The target is a UspA domain-containing protein from Natronococcus.

Target sequence: MRRGGVAPTSDMNDRILVPYDGSPPSATALEFALETFPDADVTALHVIQIPEGYWEAFEGPEVRLPTTEKAREYAAEILEGARELAAERDREIDTEIRTGQPEDRIVECAEKEGYDVIVMGSHGREGISRVLLGSVAENVVRRSPTPVVVARDPDDAGLE

Starting minibinder sequence: DIRLEREVILFLQNDRGRILLIFYLYKEKDGDHYSFIVKLYFYDYRTGNIFPFHFNFVYFGSENYEEYFNSIFRKAYRFAKKLLRLLAEQ

The two are predicted to dock like this:
């Protein structure tokens, strides 16, 4: 009679996806992920946003997208900022660039590439005790099968 | 004399329900201690009921409060994942 063996205790590091756009909320999220999960593999993801109707106006591969190389260069600059935040904490992170609607790419990336948790900032209204999220975070929370952390820093931190 | 230093919100869900965890870190302005409040809400999709749980923790000291906060967060995160999975198996 065959019996299943005892599975080894998992010691895998968490894989954390951090949507990052260079804003203070996204920096807060990245800092939280790095500090809270010191052994995790952290990936900062920047999504180059293209308006939804833009694709419907074009036919075929000859359609020119506006300055896509510039958009990727800007994304690379944003993600270098993420690497600098990590370096201040003696950490290295991965970076990824995707194109499309942020909420779609975030959920897809986390699920299909096997992330354990998404850590996001919030652009929601300040000072409200109930949960108010920005439109991207709200859509990710609603749609994601992957756990979502929303890290918020009170505004007074920016004033010193 | 209490100041909110950090708010972290954790969402987990599956077909059975959603768990919302809210973590507050407060600092006593004239003291050398921190208060950690954890609110947990379980939204039961099967019945439509919401079950709230609230926890308070106090940490005395200034240098390790971030480690303590992160430890509480990780424990609550693991608990929430296990709870939601077990409930889905019912």
């Amino acid at each position: 009679m065959r019996r299943g063996g005892v599975a080894p205790t998992s010691d895998m590091n968490d894989r954390i996806l951090v949507p990052y756009d260079g804003s203070p909320p996204s920096a807060t999220a990245l800092e939280f992920a790095l500090e809270t999960f010191p052994d995790a593999d952290v990936t900062a993801l920047h999504v180059i946003q293209i308006p939804e109707g833009y694709w419907e106006a074009f036919e075929g591969p000859e359609v020119r997208l506006p300055t896509t190389e510039k958009a990727r260069e800007y994304a690379a600059e944003i993600l270098e900022g993420a690497r600098e935040l990590a370096a201040e904490r003696d950490r290295e992170i991965d970076t990824e660039i995707r194109t499309g609607q942020p909420e779609d790419r975030i959920v897809e990336c986390a699920e299909k590439e096997g992330y354990d948790v998404i850590v996001m900032g919030s652009h929601g209204r300040e000072g409200i005790s109930r949960v108010l999220l920005g439109s991207v975070a709200e859509n990710v929370v609603r749609r994601s099968p992957t756990p979502v952390v929303v890290a918020r820093d009170p505004d007074d931190a920016g004033l010193e | 004399d209490i100041r909110l230093e950090r708010e972290v919100i954790l969402f987990l869900q599956n077909d059975r329900g959603r768990i919302l965890l809210i973590f507050y870190l407060y600092k006593e302005k004239d003291g050398d201690h921190y208060s950690f409040i954890v609110k947990l809400y379980f939204y039961d999709y099967r019945t439509g009921n919401i079950f709230p749980f609230h926890f308070n923790f106090v940490y005395f000291g200034s240098e390790n409060y971030e480690e303590y906060f992160n430890s509480i967060f990780r424990k609550a995160y693991r608990f929430a994942k296990k709870l939601l999975r077990l409930l889905a198996e019912q």

All structures here are computed models, so read every effect on binding as a prediction rather than a measurement.

## Variant 1: F11D/N70R/F73L

The binder's Phe11, on strand 1, rests against the target's Leu133, Val141 and Val150 and pairs its backbone with Val148. On the binder's helix, Asn70 hydrogen-bonds to target Thr36, while Phe73 contacts target Phe32, Thr36, Phe37 and Val149.

Predicted affinity decreases sharply, and the starting design remains the baseline. No reliable complex emerges. Putting a charged aspartate in a hydrophobic patch is a plausible cause, though the helix mutations may contribute.

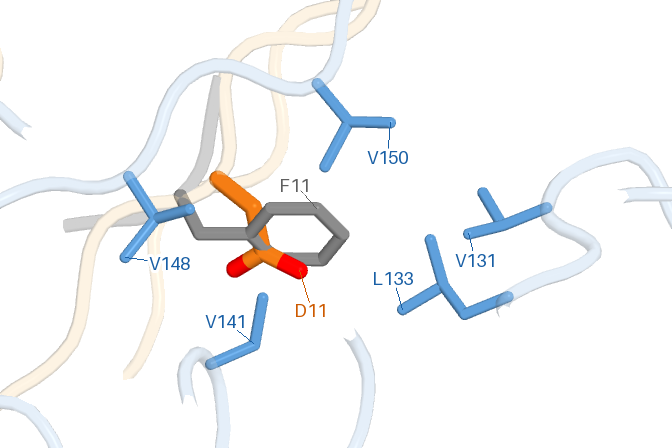
F11D beside target Val131, Leu133, Val141, Val148 and Val150, with the old side chain gray, the new one orange and target residues blue. Each close-up shows one of several predicted models, with close polar atoms joined by dashes; only those that persist from model to model count as bonds in the text.

## Variant 2: R78Y

Arg78, on the binder's helix, has no lasting contact with the target.

The variant is predicted to bind more tightly and becomes the baseline. Tyr78 lies against the target's Asp14 and Phe37 and hydrogen-bonds to Asp14. Tyrosine probably suits this spot because it offers both a ring for packing and a hydroxyl for the carboxylate. The pose also shifts: binder Val8 reaches target Ala151 and binder Arg74 reaches target Phe37. Binder Arg6 loses its salt bridge to target Glu35, and binder Gln13 its hydrogen bonds to target Val141 and Arg142.

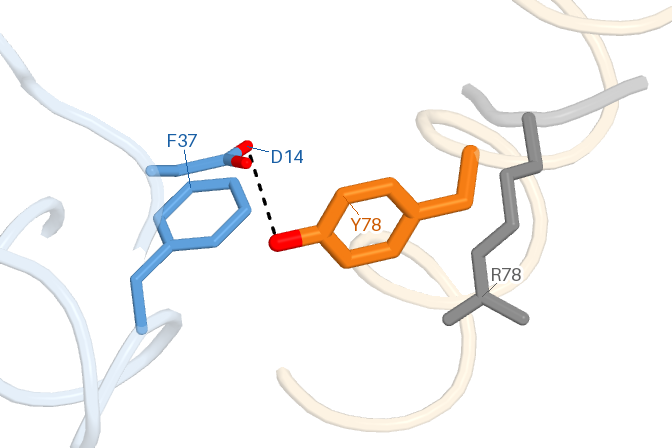
R78Y with target Asp14 and Phe37.

## Variant 3: D44N/E67R

Neither Asp44, on the binder's strand 3, nor Glu67, on its helix, touches the target consistently.

Predicted affinity is essentially unchanged, so the baseline stays. The new residues also remain off the interface, which may be why removing negative charge here matters little.

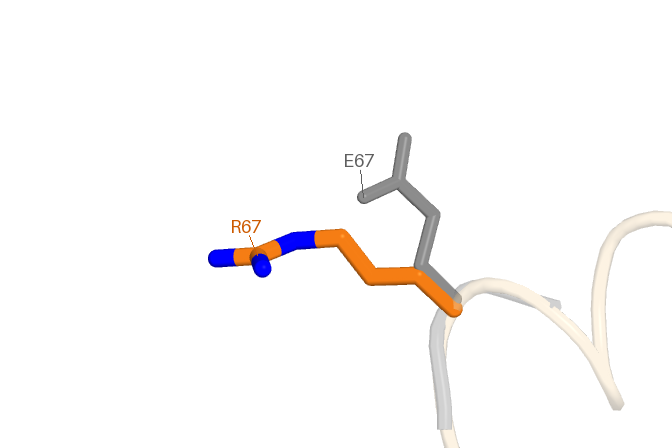
E67R, with no target residue near enough to draw.

## Variant 4: L10F/Y41L/R74K

Binder Leu10 grazes the target's Pro147, Val148 and Val149, and binder Tyr41, on strand 3, makes no persistent contact. Binder Arg74 lies against target Thr36 and Phe37, hydrogen-bonding to the Thr36 backbone.

This combination is predicted to bind far more weakly and is dropped. Its placement on the target is uncertain. Phenylalanine might crowd the strand, lysine might not reproduce arginine's contacts, or losing Tyr41 might disturb the binder's fold; the effects cannot be separated.

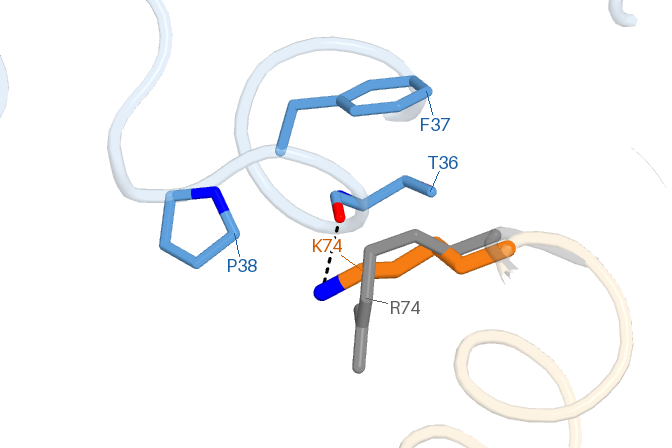
R74K with target Thr36, Phe37 and Pro38.

## Variant 5: E7I/F69L

The binder's Glu7, on strand 1, meets target Arg152 through both backbone hydrogen bonding and a salt bridge. Phe69, on the binder's helix, only brushes target Phe32.

A large decrease in predicted affinity leaves the baseline in place. The model finds no dependable binding arrangement. Isoleucine may be a poor neighbor for the charged arginine, or Phe69 may be needed to support the binder's helix.

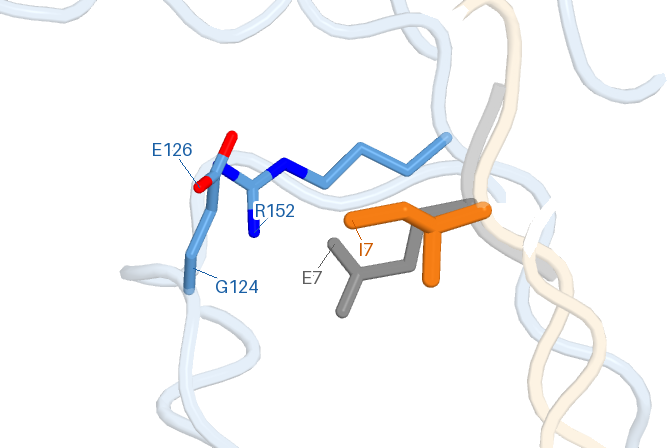
E7I with target Gly124, Glu126 and Arg152.

## Variant 6: Y24R/I50L/K82E

Binder Tyr24 on strand 2, Ile50 on strand 4 and Lys82 on the helix all lack stable target contacts.

Predicted affinity increases, and all three mutations enter the baseline. None of the new side chains engages the target steadily, but binder Leu10 now packs against target Val149, and binder Asn70 against target Phe32. The benefit may be indirect, through a small adjustment of the binder's fold.

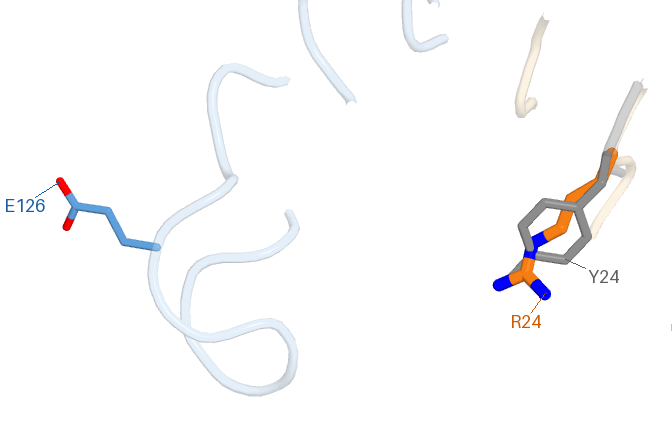
Y24R with target Glu126.

## Variant 7: E5L/I9L/Q13K

Along the binder's strand 1, Glu5 skims target Pro154, Ile9 pairs its backbone with target Val150, and Gln13 lightly touches target Val141, Arg142, Ser144 and Pro145.

The variant is predicted to bind about as tightly as the baseline and is not kept. Leu5 remains peripheral, Leu9 preserves the backbone pairing, and Lys13 hydrogen-bonds to the backbone of target Arg142. Binder Leu10 loses its packing against target Val149, so small gains and losses may cancel.

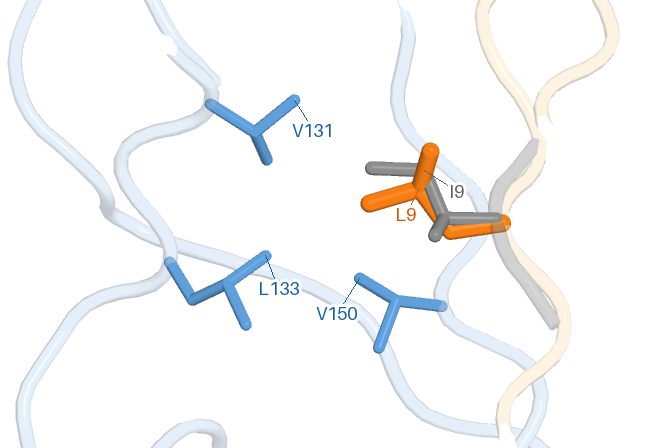
I9L with target Val131, Leu133 and Val150.

## Variant 8: S62K/E66Y

Ser62 sits in a binder loop and Glu66 in the helix that follows, neither in regular contact with the target.

Tighter binding is predicted, making this the new baseline. Lys62 and Tyr66 stay clear of the target, while binder Arg6 gains packing against target Phe32. The contacts do little to explain the gain.

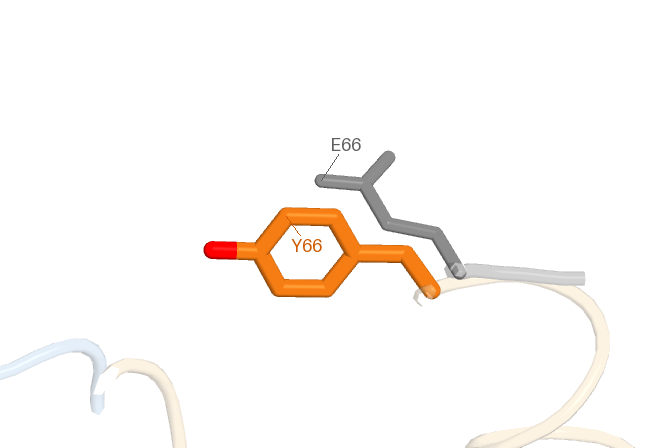
E66Y, with no target residue within drawing range.

## Variant 9: E5F/L10T

Binder Glu5 is in glancing contact with target Asp153 and Pro154, and binder Leu10 sits against target Val149.

Predicted affinity decreases, and the baseline is retained. Phe5 adds no firm contact, and Thr10 still meets Val149. On the binder's helix, Asn70 loses target Phe32 while Phe73 picks up target Thr36 and Phe37. Threonine, smaller and more polar than leucine, may complement the valine less well, although E5F could share responsibility.

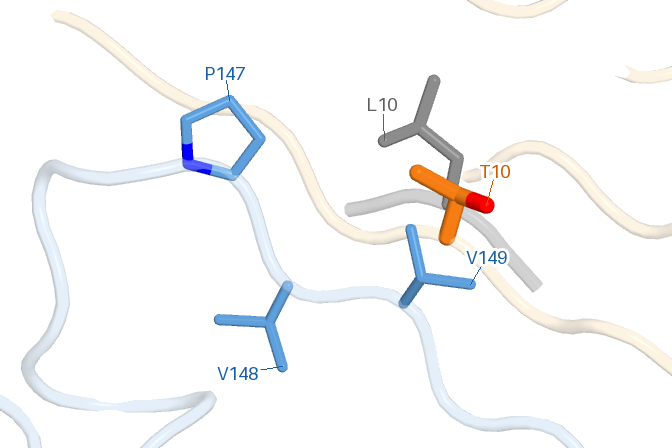
L10T with target Pro147, Val148 and Val149.

## Variant 10: L4F/E5P/E7A

Near the beginning of the binder's strand 1, Leu4 packs against target Pro154, Glu5 grazes target Asp153 and Pro154, and Glu7 holds target Arg152 by backbone pairing and a salt bridge.

The variant is predicted to bind more weakly and is set aside. Phe4 gives up Pro154, Pro5 meets target Phe32, and binder Arg6 moves from Phe32 to Pro154. Ala7 keeps only the backbone pairing. This rearrangement suggests that proline, which lacks a backbone NH, distorts the strand's end, but no mutation is isolated.

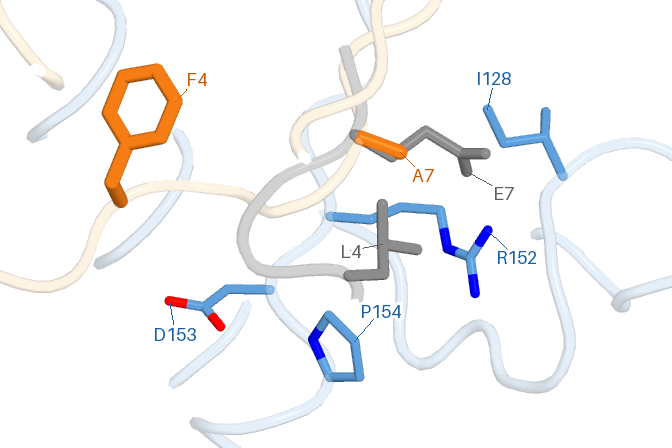
E7A and L4F with target Ile128, Arg152, Asp153 and Pro154.

## Variant 11: I9A/L12A

On strand 1, binder Ile9 pairs through its backbone with target Val150, and binder Leu12 rests on target Pro147.

Predicted affinity holds roughly steady, and the baseline carries on. The alanines keep both interactions, and binder Tyr77 gains contact with target Val149. Side-chain bulk seems dispensable here, consistent with position 9 working mainly through its backbone.

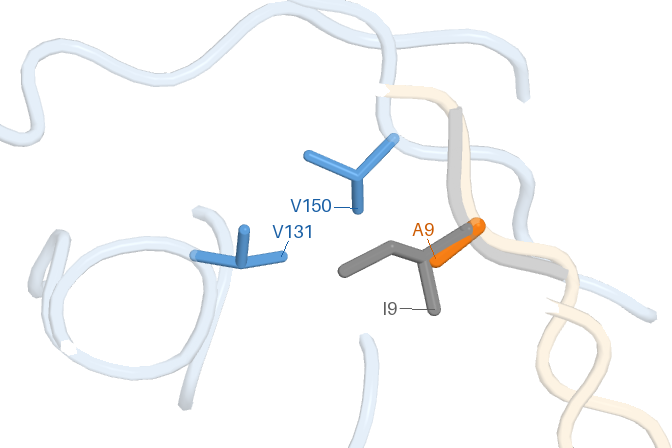
I9A with target Val131 and Val150.

## Variant 12: E5L/E7Q

Binder Glu5 makes only slight contact with target Asp153 and Pro154. Binder Glu7 has its salt bridge and backbone pairing with target Arg152.

Predicted affinity increases, so both mutations are carried forward. Leu5 merely brushes target Arg152, Asp153 and Pro154, and Gln7 keeps the pairing without the salt bridge, which thus appears unnecessary. Removing negative charge may help near an acidic part of the target. E5L also appeared in the neutral variant 7, hinting at a role for E7Q, but the accompanying mutations differ.

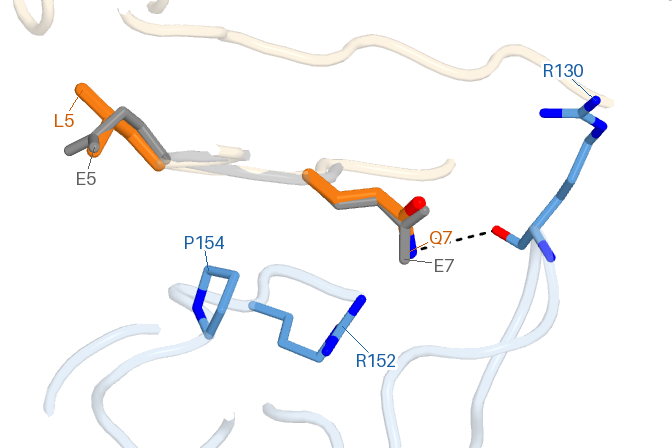
E7Q and E5L with target Arg130, Arg152 and Pro154.

## Variant 13: V8Y

The binder's Val8, on strand 1, packs against the target's Phe32 and Ala151.

This single mutation is predicted to bind much more weakly, and the baseline keeps valine. Tyr8 touches the same residues, but binder Arg6 and Asn70 both lose contact with Phe32. The larger ring probably overfills the space and displaces its neighbors.

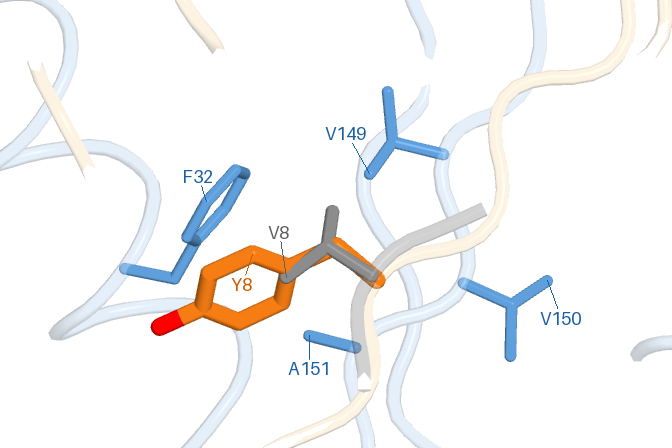
V8Y with target Phe32, Val149, Val150 and Ala151.

## Variant 14: Q7F/Q13L

Binder Gln7 pairs its backbone with target Arg152, while binder Gln13 just reaches target Ser144.

Predicted affinity decreases steeply, and neither mutation is kept. Phe7 retains the pairing and lies against Arg152, Leu13 meets target Pro145, and binder Arg18 hydrogen-bonds to the backbone of target Val141 and Arg142. Binder Leu10, however, loses target Val149. The contacts hardly explain so large a drop; hydrophobic side chains may suit these polar surroundings poorly.

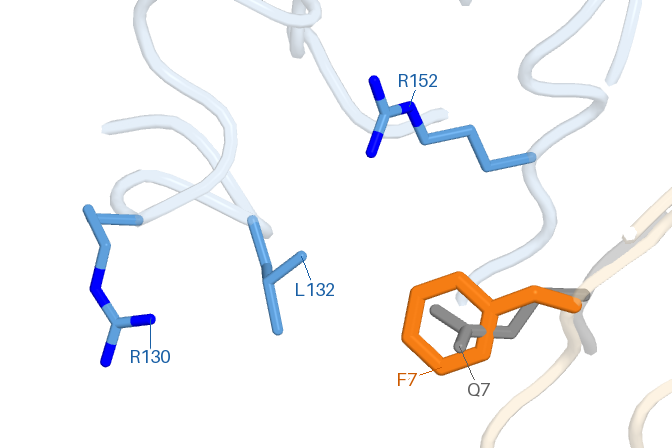
Q7F with target Arg130, Leu132 and Arg152.

## Variant 15: I9L/F11E

Binder Ile9 pairs its backbone with target Val150. Binder Phe11 does so with target Val148, and its ring covers target Val141 and Val150.

Much weaker binding is predicted, and the baseline stands. Both backbone pairings survive, but Glu11 loses Val150 and sets a charged side chain against Val141. Since I9L was tolerated in variant 7, F11E is the likelier cause, echoing the aspartate in variant 1.

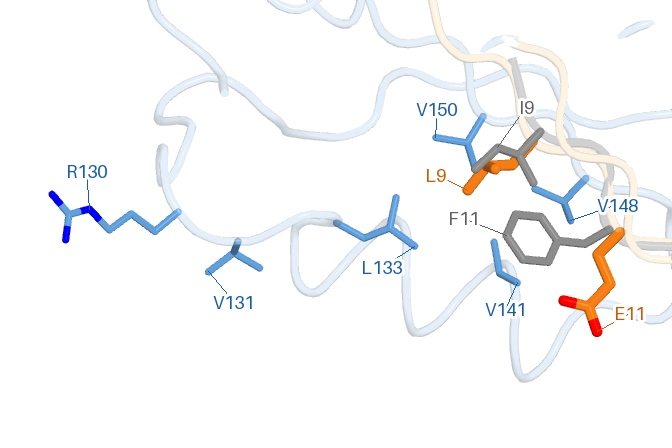
F11E and I9L with target Arg130, Val131, Leu133, Val141, Val148 and Val150.

## What the target favors

The best design is variant 12, which carries E5L/E7Q/Y24R/I50L/S62K/E66Y/R78Y/K82E. It has a confidently modelled interface and is predicted to bind far more tightly than the starting design.

Final sequence: DIRLLRQVILFLQNDRGRILLIFRLYKEKDGDHYSFIVKLYFYDYRTGNLFPFHFNFVYFGKENYYEYFNSIFRKAYYFAKELLRLLAEQ

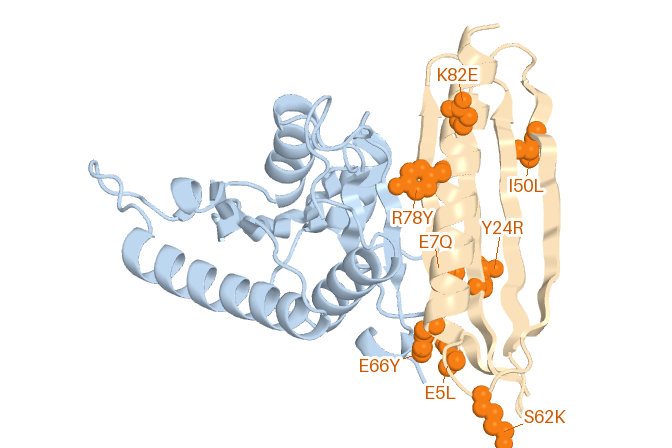
The final complex, with the target pale blue, the binder pale orange and side chains that differ from the start as orange spheres.

The predictions favor a binder strand whose positions 7, 9 and 11 pair through the backbone with target Arg152, Val150 and Val148. Along it, they favor compact Val8 against target Phe32 and Ala151, Leu10 against target Val149, and hydrophobic Phe11 over target Val141 and Val150. Position 7 does well with polar glutamine, while positions 9 and 12 tolerate alanine. At the strand's beginning, Leu4 meets target Pro154, and Arg6 meets target Phe32 and Asp153.

The binder's helix supplies the rest. Asn70 and Arg74 contact target Thr36, and the rings of Phe73 and Tyr77 cover target Phe32, Phe37, Val117 and Val149. Tyr78, the one gain traced to a single mutation, pairs a ring for target Phe37 with a hydroxyl for target Asp14.

The predictions argue most directly against a bulky ring at binder position 8. With less certainty, because other mutations came along, they also disfavor acidic residues at 11, large hydrophobic residues at 7, proline at 5, and phenylalanine or threonine at 10.